# Side-chain changes in a minibinder against ribosomal protein eS12

A tyrosine at the start of a helix, flanked by hydrophobic residues with charged ones beyond, marks the binding site on eS12, a small ribosomal subunit protein from Opisthokonta. An 86-residue helical minibinder is modelled against this surface. All structures and binding changes here come from computation, with no laboratory measurement.

Target sequence: MAEEGISAGGVMDVNTALQEVLKTALIHDGLARGIREAAKALDKRQAHLCVLASNCDEPMYVKLVEALCAEPQINLIKVDDNKKLGEWVGLCKIDREGKPRKVVGCSCVVVKDYGKESQAKDVIEEYFKIKK

Starting binder: PSFRDEAEDALRLLREFRERYRADGDVDALEDILEKFNFSEPMGDLLILFIVQLRIAQRSGSGSEEEIEKMYDDLEEYLEELVRRQ

Modelled complex:
């Protein structure tokens, strides 16, 4: 769940929008998944959005990722569950009923390429305008 | 070796990073040194995050000497605490 999530007008909430944005980016091979890939993307100035799970086992990772996003002013959304983030970015197996199984937790994801324009992307962009 | 088992080696390396950084500010050299130590994934990831933080601070021109010293202080303190818990 994102820390601050209510879109104006009640069309699509931020958490739903985030999941759609991540799905679209995954399909277009535009995600960096995990700490190491995310760090490299930030280092190369390829990051448009950073998603950080605040419940990771090592709190120093959270502190460092926050700092990495702050200086270049990269948009950062925190979620409260690294296993949900892993599921949303495809770090799981899908069973015969279409349910995720064997979910691997993911502490950090960076969007390098959103792929296509979408209502979900617009919701995320509006979210950051409201924050400041 | 576990994340905590590597903490003493990581702290020693970080102190070496600090000395070399003060001398010439060459973050690429620090990354090269890190690759030689073959830390396990959790510790290697932590140290690469730190190196990237240094590089970004250098590029932005916003990383004052005081801010960079605090970055080192914070990570050293964290690693020192891990060493104490062993």
């Amino acid at each position: 769940m994102a820390e601050e999530g209510i879109s104006a007008g009640g069309v699509m909430d931020v958490n739903t929008a985030l999941q759609e944005v991540l799905k679209t980016a995954l399909i277009h091979d535009g995600l960096a998944r995990g700490i190491r890939e995310a760090a490299k993307a930030l280092d190369k100035r390829q990051a448009h959005l950073c998603v950080l799970a605040s419940n990771c086992d090592e709190p120093m990772y959270v502190k460092l990722v926050e700092a990495l996003c702050a200086e270049p002013q990269i948009n950062l959304i925190k979620v409260d569950d690294n296993k949900k983030l892993g599921e949303w970015v495809g770090l799981c197996k899908i069973d015969r009923e279409g349910k995720p199984r064997k979910v691997v937790g993911c502490s950090c994801v960076v969007v390098k390429d959103y792929g296509k324009e979408s209502q979900a992307k617009d919701v995320i962009e509006e979210y950051f305008k409201i924050k400041k | 070796p576990s994340f905590r088992d590597e903490a003493e080696d990581a702290l020693r390396l970080l102190r070496e990073f600090r000395e070399r950084y003060r001398a010439d500010g060459d973050v690429d050299a620090l990354e090269d040194i890190l690759e030689k130590f073959n830390f396990s994934e959790p510790m290697g990831d932590l140290l690469i995050l730190f190196i990237v933080q240094l590089r970004i601070a250098q590029r932005s021109g916003s990383g004052s000497e005081e801010e960079i010293e605090k970055m080192y202080d914070d990570l050293e303190e964290y690693l020192e605490e891990l060493v104490r818990r062993q």

The binder's third helix makes most of the contacts, running from target Y61 past L64 and L68 to D43 and P72. Each design mutates the template, meaning the best binder so far.

## L49R and L75H

With L49R and L75H, the verdict is a large loss in predicted binding. Binder L49 packs against target I35, Y61, L64 and V65, while L75, on the fourth helix, only grazes target M60. The variant cannot be placed reliably. Burying a charge in that hydrophobic patch is a likely cause, though the mutations are not separated.

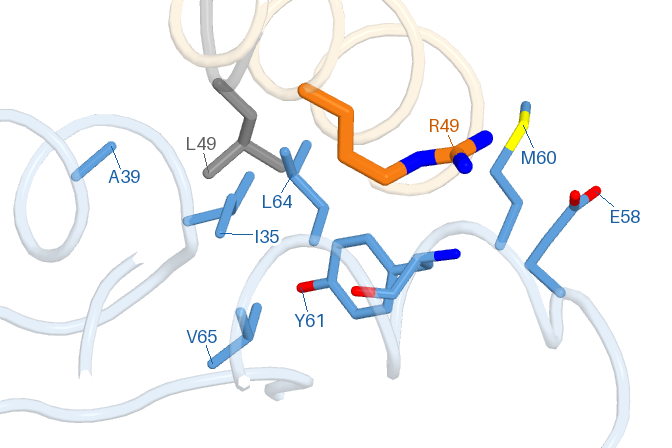
L49R near target I35, Y61, L64 and V65, with the old side chain gray, the new one orange and target residues blue. Dashes in these pictures mark polar contacts in a single prediction; some don't hold up in repeat predictions, and the text doesn't count them.

## R55L and L75E

R55L with L75E is a clear loser, with far weaker predicted binding and no dependable pose. Leucine cannot keep binder R55's salt bridge to target D43, and glutamate puts a charge near target M60. Either could be responsible.

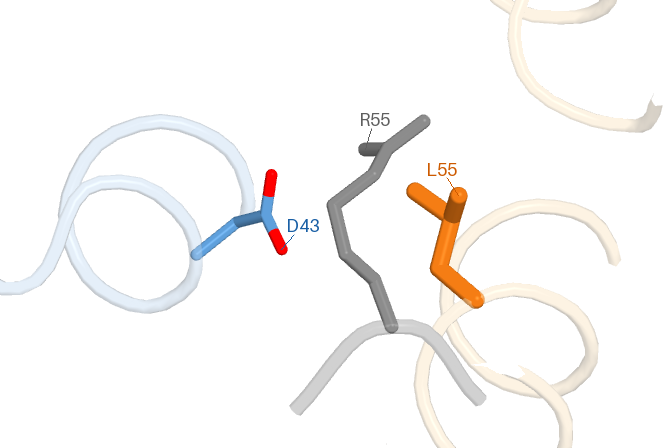
R55L beside target D43.

## R55Q

Carrying R55Q alone, the binder is predicted to bind worse than the template. Glutamine is polar but shorter than arginine and uncharged. Although the new pose is uncertain, the result suggests that target D43 needs a positive partner here.

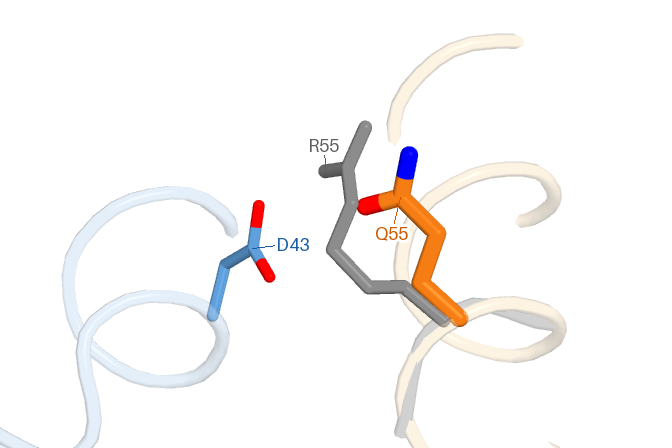
R55Q beside target D43, with the variant laid onto the template's pose.

## P42R and D74E

Set against the template, the P42R/D74E variant is superior in predicted binding and replaces it. Binder R42 keeps proline's backbone hydrogen bond to target Y61. It also packs against target D57 and E58, hydrogen-bonds to the D57 backbone and forms a salt bridge with E58, against which binder Y78 now packs too. Binder E74 loses aspartate's salt bridge to target K63 in this model. A positive side chain reaching an acidic loop is the likelier source of the gain.

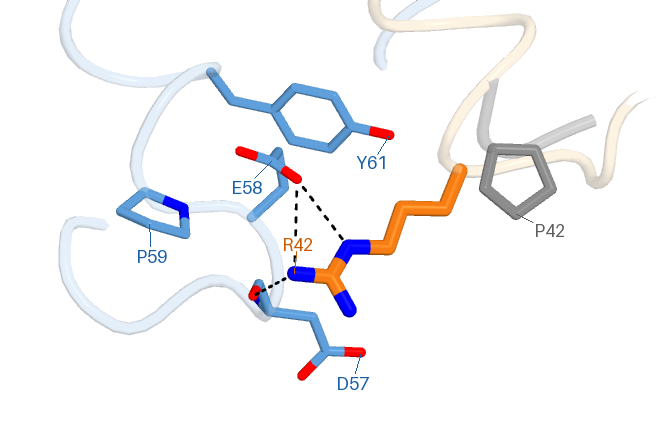
P42R with target D57, E58, P59 and Y61.

## L49F

For L49F, the computed verdict is a large loss of binding, and the docking becomes uncertain. Phenylalanine is hydrophobic like leucine, but bulkier and more rigid. The space among target I35, Y61, L64 and V65 appears to select for shape as well as hydrophobicity.

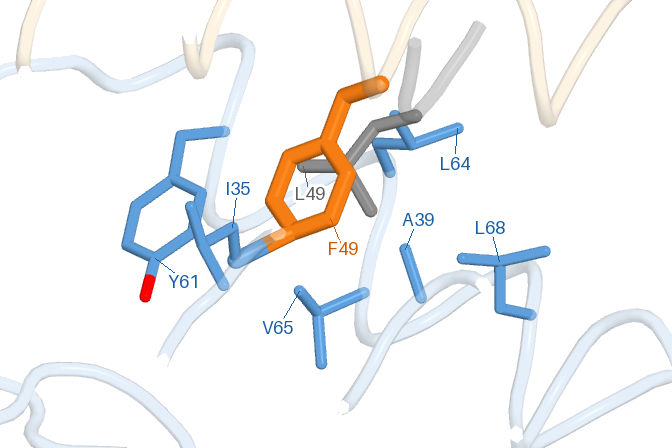
L49F among target I35, Y61, L64 and V65.

## D45Y and L49I

The pairing of D45Y and L49I loses heavily in predicted binding and yields no trustworthy pose. Tyrosine adds bulk where binder D45 touches target I35 and Y61 and forms a salt bridge with R36. Isoleucine matches leucine's volume but branches nearer the backbone. Either change could disturb the fit.

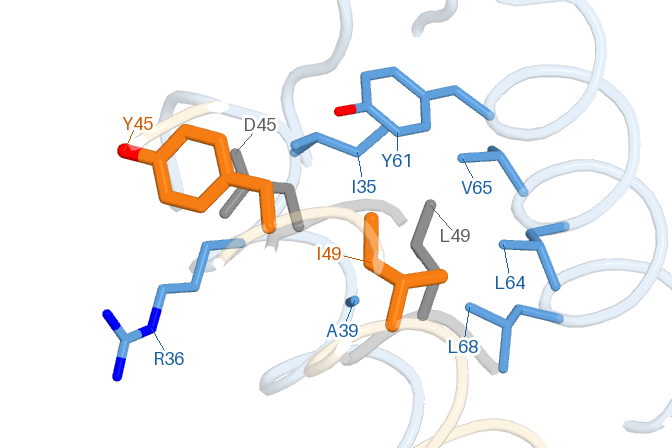
L49I and D45Y near target I35, R36, Y61 and L64.

## D45T and S60Y

Carrying D45T and S60Y, the binder is predicted to bind better and becomes the template. Binder T45 exchanges the salt bridge to target R36 for a hydrogen bond and packs against I35, R36 and Y61. Binder Y60 trades serine's hydrogen bond to target E71 for packing on E71 and P72. Binder I56 gains target L68 and binder R59 gains target R45, while L49 and V52 lose target V65 and A39, respectively. Broader packing may explain the gain, but neither mutation can be credited alone.

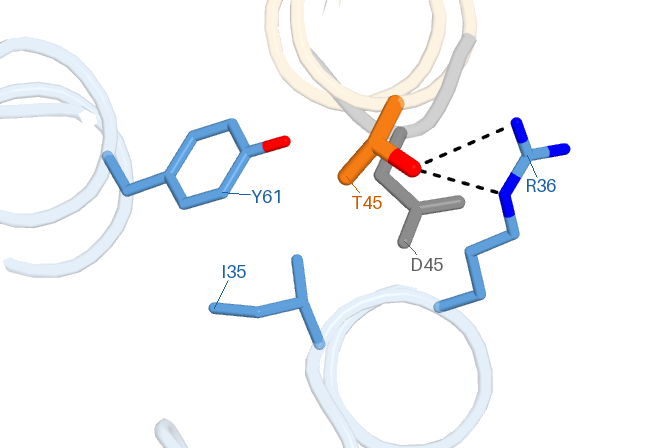
D45T with target I35, R36 and Y61.

## E41R, L46F, L49S and E74D

Compared with the template, the E41R/L46F/L49S/E74D variant is far inferior in predicted binding, with no reliable placement. Binder E41's salt bridge to target R36 gives way to like charges, L46F adds bulk against target M60 and Y61, and small, polar S49 probably leaves the hydrophobic patch unfilled. E74D restores the starting residue at a position with no steady contact in this template.

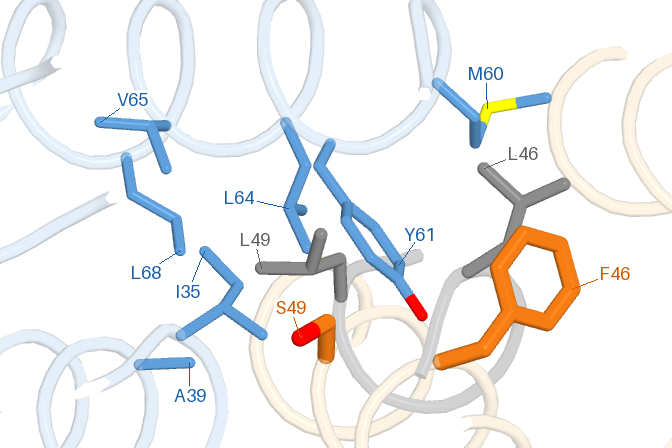
L49S and L46F near target I35, M60, Y61 and L64.

## R42A, L46M, Y60F and E74F

R42A, L46M, Y60F and E74F together give a large predicted loss and leave the pose unresolved. Alanine removes binder R42's salt bridge to target E58, and methionine alters the side chain facing target M60 and Y61. Binder position 60 loses its hydroxyl near target E71, and position 74 loses its charge. No single cause can be assigned.

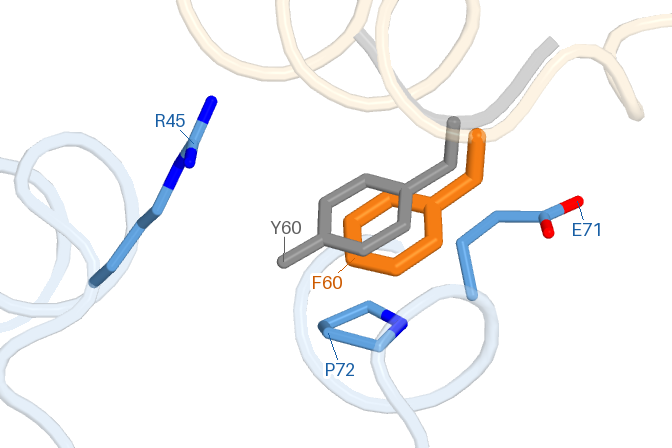
Y60F near target R45, E71 and P72.

## T45W and Y60I

T45W with Y60I is a loser by a wide margin in predicted binding, and no dependable complex emerges. Tryptophan may crowd target I35, R36 and Y61, as tyrosine may have at the same position. Isoleucine removes the ring that rests on target E71 and P72.

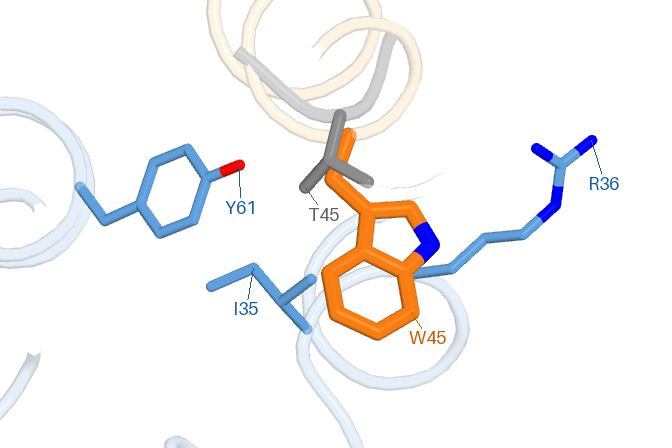
T45W beside target I35, R36 and Y61.

## Q53W and Y78L

With Q53W and Y78L, the binder is expected to bind much like the template, which stays. Binder W53 packs on target A67 and L68, as glutamine does. Binder L78 keeps target M60 but loses tyrosine's hydrogen bond and packing with E58. Binder I56, M71 and E74 gain contacts with target L42, L64 and K63, respectively, so gains and losses may cancel.

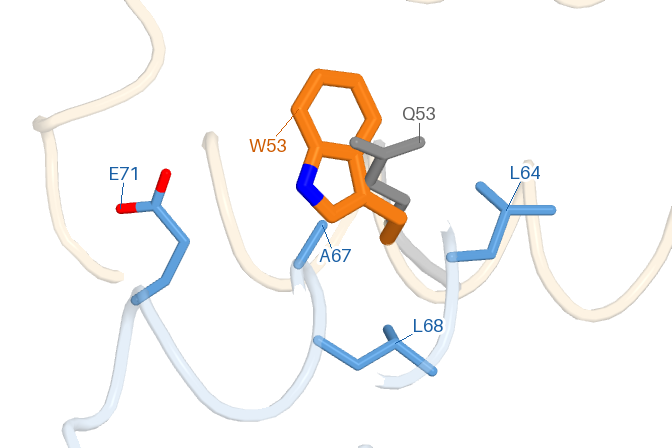
Q53W near target L64, A67, L68 and E71.

## Q53F

The Q53F variant is superior to the template in predicted binding and is carried forward. Binder F53 touches target A67 but no longer L68. Binder F50 and M71 now pack on target L64, and I56 on target L42, while R55 loses packing on target D43 and S62 on target E71. The ring probably suits this nonpolar surface and helps its neighbors settle, since its own contacts do not explain the gain.

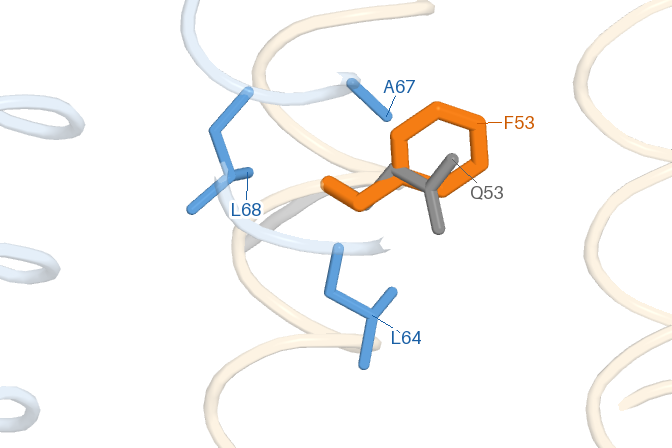
Q53F near target L64, A67 and L68.

## V52T

For V52T, the predicted effect on binding is neutral, and the template keeps valine. Binder T52 retains target D43 and L68 and adds A39, while I56 loses target L68. Threonine's similar shape seems to make it acceptable between polar and hydrophobic neighbors.

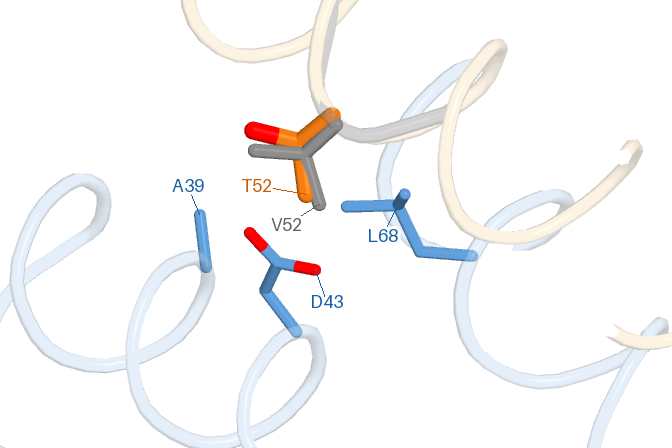
V52T with target A39, D43 and L68.

## E6D, F17I, I33M and I48F

The combination of E6D, F17I, I33M and I48F is a predicted winner and becomes the template. The first three positions make no steady target contact before or after. Binder F48 extends isoleucine's packing on target R36 to K40, plausibly lying along their long side chains. Binder R55 regains packing on target D43, although T45 loses target I35 and E31 approaches the like-charged D43. I48F is the most direct explanation, but the others could act through the fold.

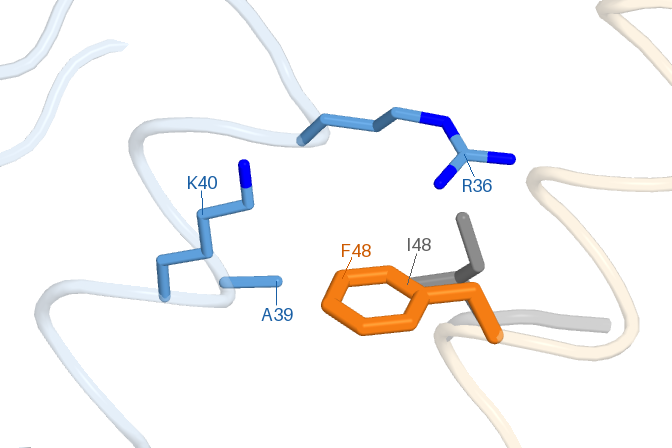
I48F with target R36, A39 and K40.

## E41D, R42L, R55Q and E74D

Carrying E41D, R42L, R55Q and E74D, the binder is predicted to bind worse. Binder L42 packs on target E58 and Y61 but loses both the salt bridge and the backbone hydrogen bond. Binder Q55 touches target D43 without pairing charges. Position 41 stays peripheral, and binder D74 keeps the salt bridge that E74 makes to target K63 in this template. Extra packing by binder V52 and I56 apparently cannot offset the loss of the arginines.

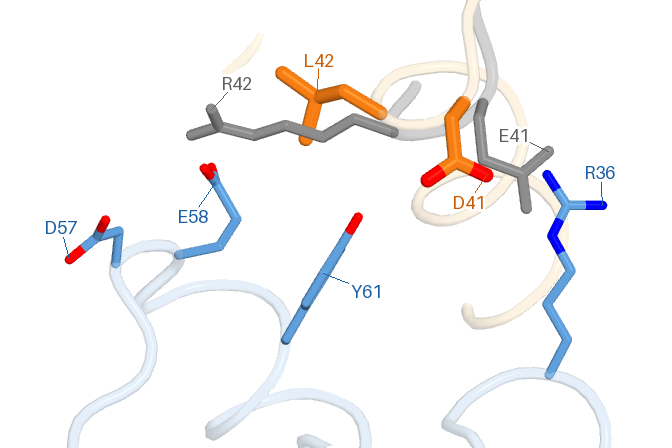
R42L and E41D near target R36, D57, E58 and Y61.

## L75W

Against the template, L75W is inferior in predicted binding. Both side chains pack on target M60, so the larger one gains no partner. Binder R42 loses its backbone hydrogen bond to target Y61 and R55 its packing on target D43, suggesting that the bulk shifts the binder.

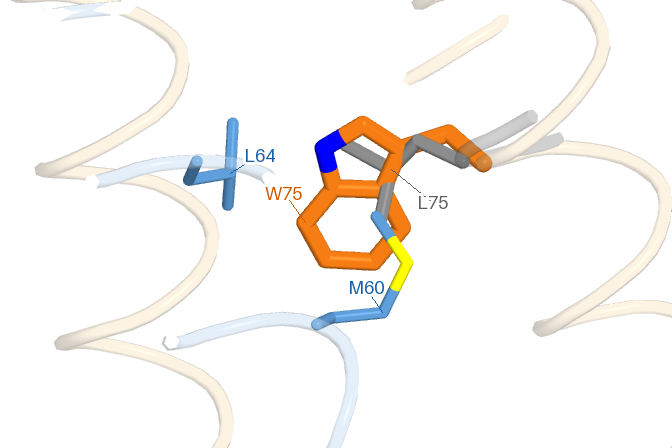
L75W beside target M60 and L64.

## F3L, R42N, L46M and F48W

F3L, R42N, L46M and F48W together leave predicted binding about level, so the template stands. Binder N42 replaces the salt bridge with hydrogen bonds to target E58 and Y61 and keeps the backbone bond. Binder M46 preserves leucine's contacts, W48 adds target A39, and L3 drops a marginal contact with target E58. Binder Y60 loses target E71 as A57 gains it. Hydrogen bonding may substitute for charge at position 42.

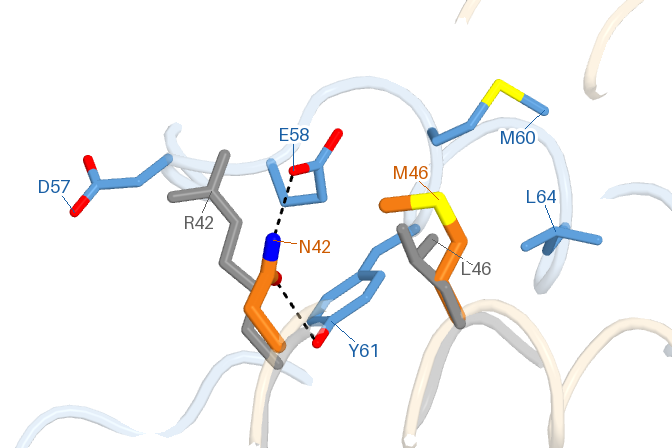
L46M and R42N near target E58, M60 and Y61.

## L49R, F53I, R55Q and Y60I

L49R, F53I, R55Q and Y60I make a heavy predicted loser whose pose is uncertain. The set puts a charge against target I35, Y61 and L64, removes the rings on target A67 and P72, and neutralizes a partner of target D43. Their separate shares are unknown.

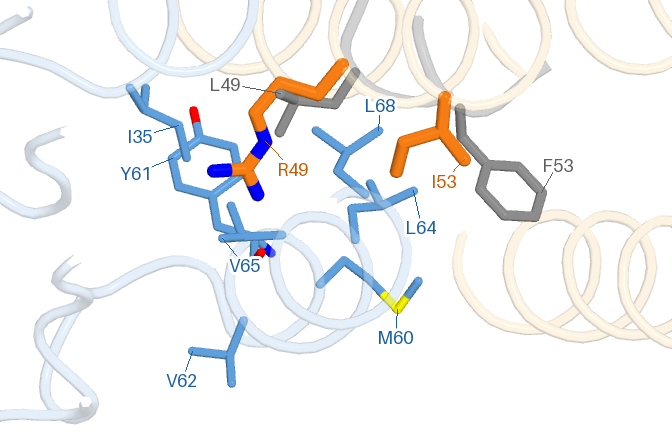
L49R and F53I near target I35, Y61, L64 and L68, with the variant laid onto the template's pose.

## The final design

The best design carries E6D, F17I, I33M, P42R, D45T, I48F, Q53F, S60Y and D74E. Its interface is modelled with confidence, and it is predicted to bind far better than the starting binder.

Final binder: PSFRDDAEDALRLLREIRERYRADGDVDALEDMLEKFNFSERMGTLLFLFIVFLRIAQRYGSGSEEEIEKMYDELEEYLEELVRRQ

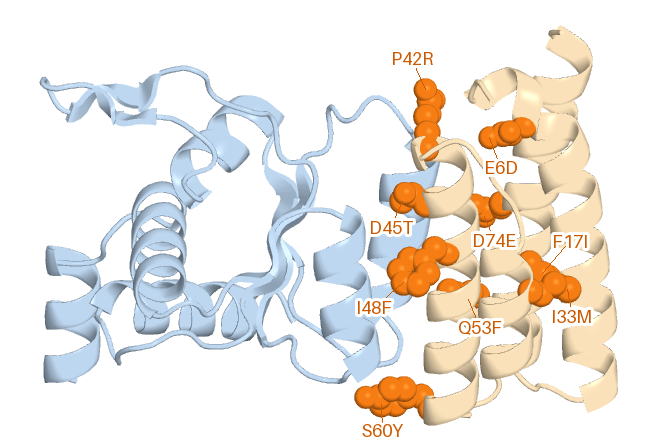
The final complex, with the target pale blue, the binder pale orange and side chains that differ from the start as orange spheres.

## What the target wants

The predictions favor a helix with a closely fitted hydrophobic middle. Leucine at binder position 49 fills the patch formed by target I35, Y61 and L64. Every design replacing it fares far worse, though only phenylalanine is tested alone. Beside it, leucine or perhaps methionine suits position 46, and valine or threonine suits 52. Phenylalanine is favored at 53, over target A67. Aromatic rings at 48, along target R36 and K40, and at 60, against target P72, appear in improved designs alongside other mutations.

At the edges, the predictions favor arginine at binder position 55, joining binder R59 against target D43. Position 42 appears to need a polar partner for target E58, either arginine or possibly asparagine, and position 45 a small polar residue facing target R36. The changes to avoid are replacing binder L49, removing the charge at 55, and placing bulky rings at 75 and probably at 45.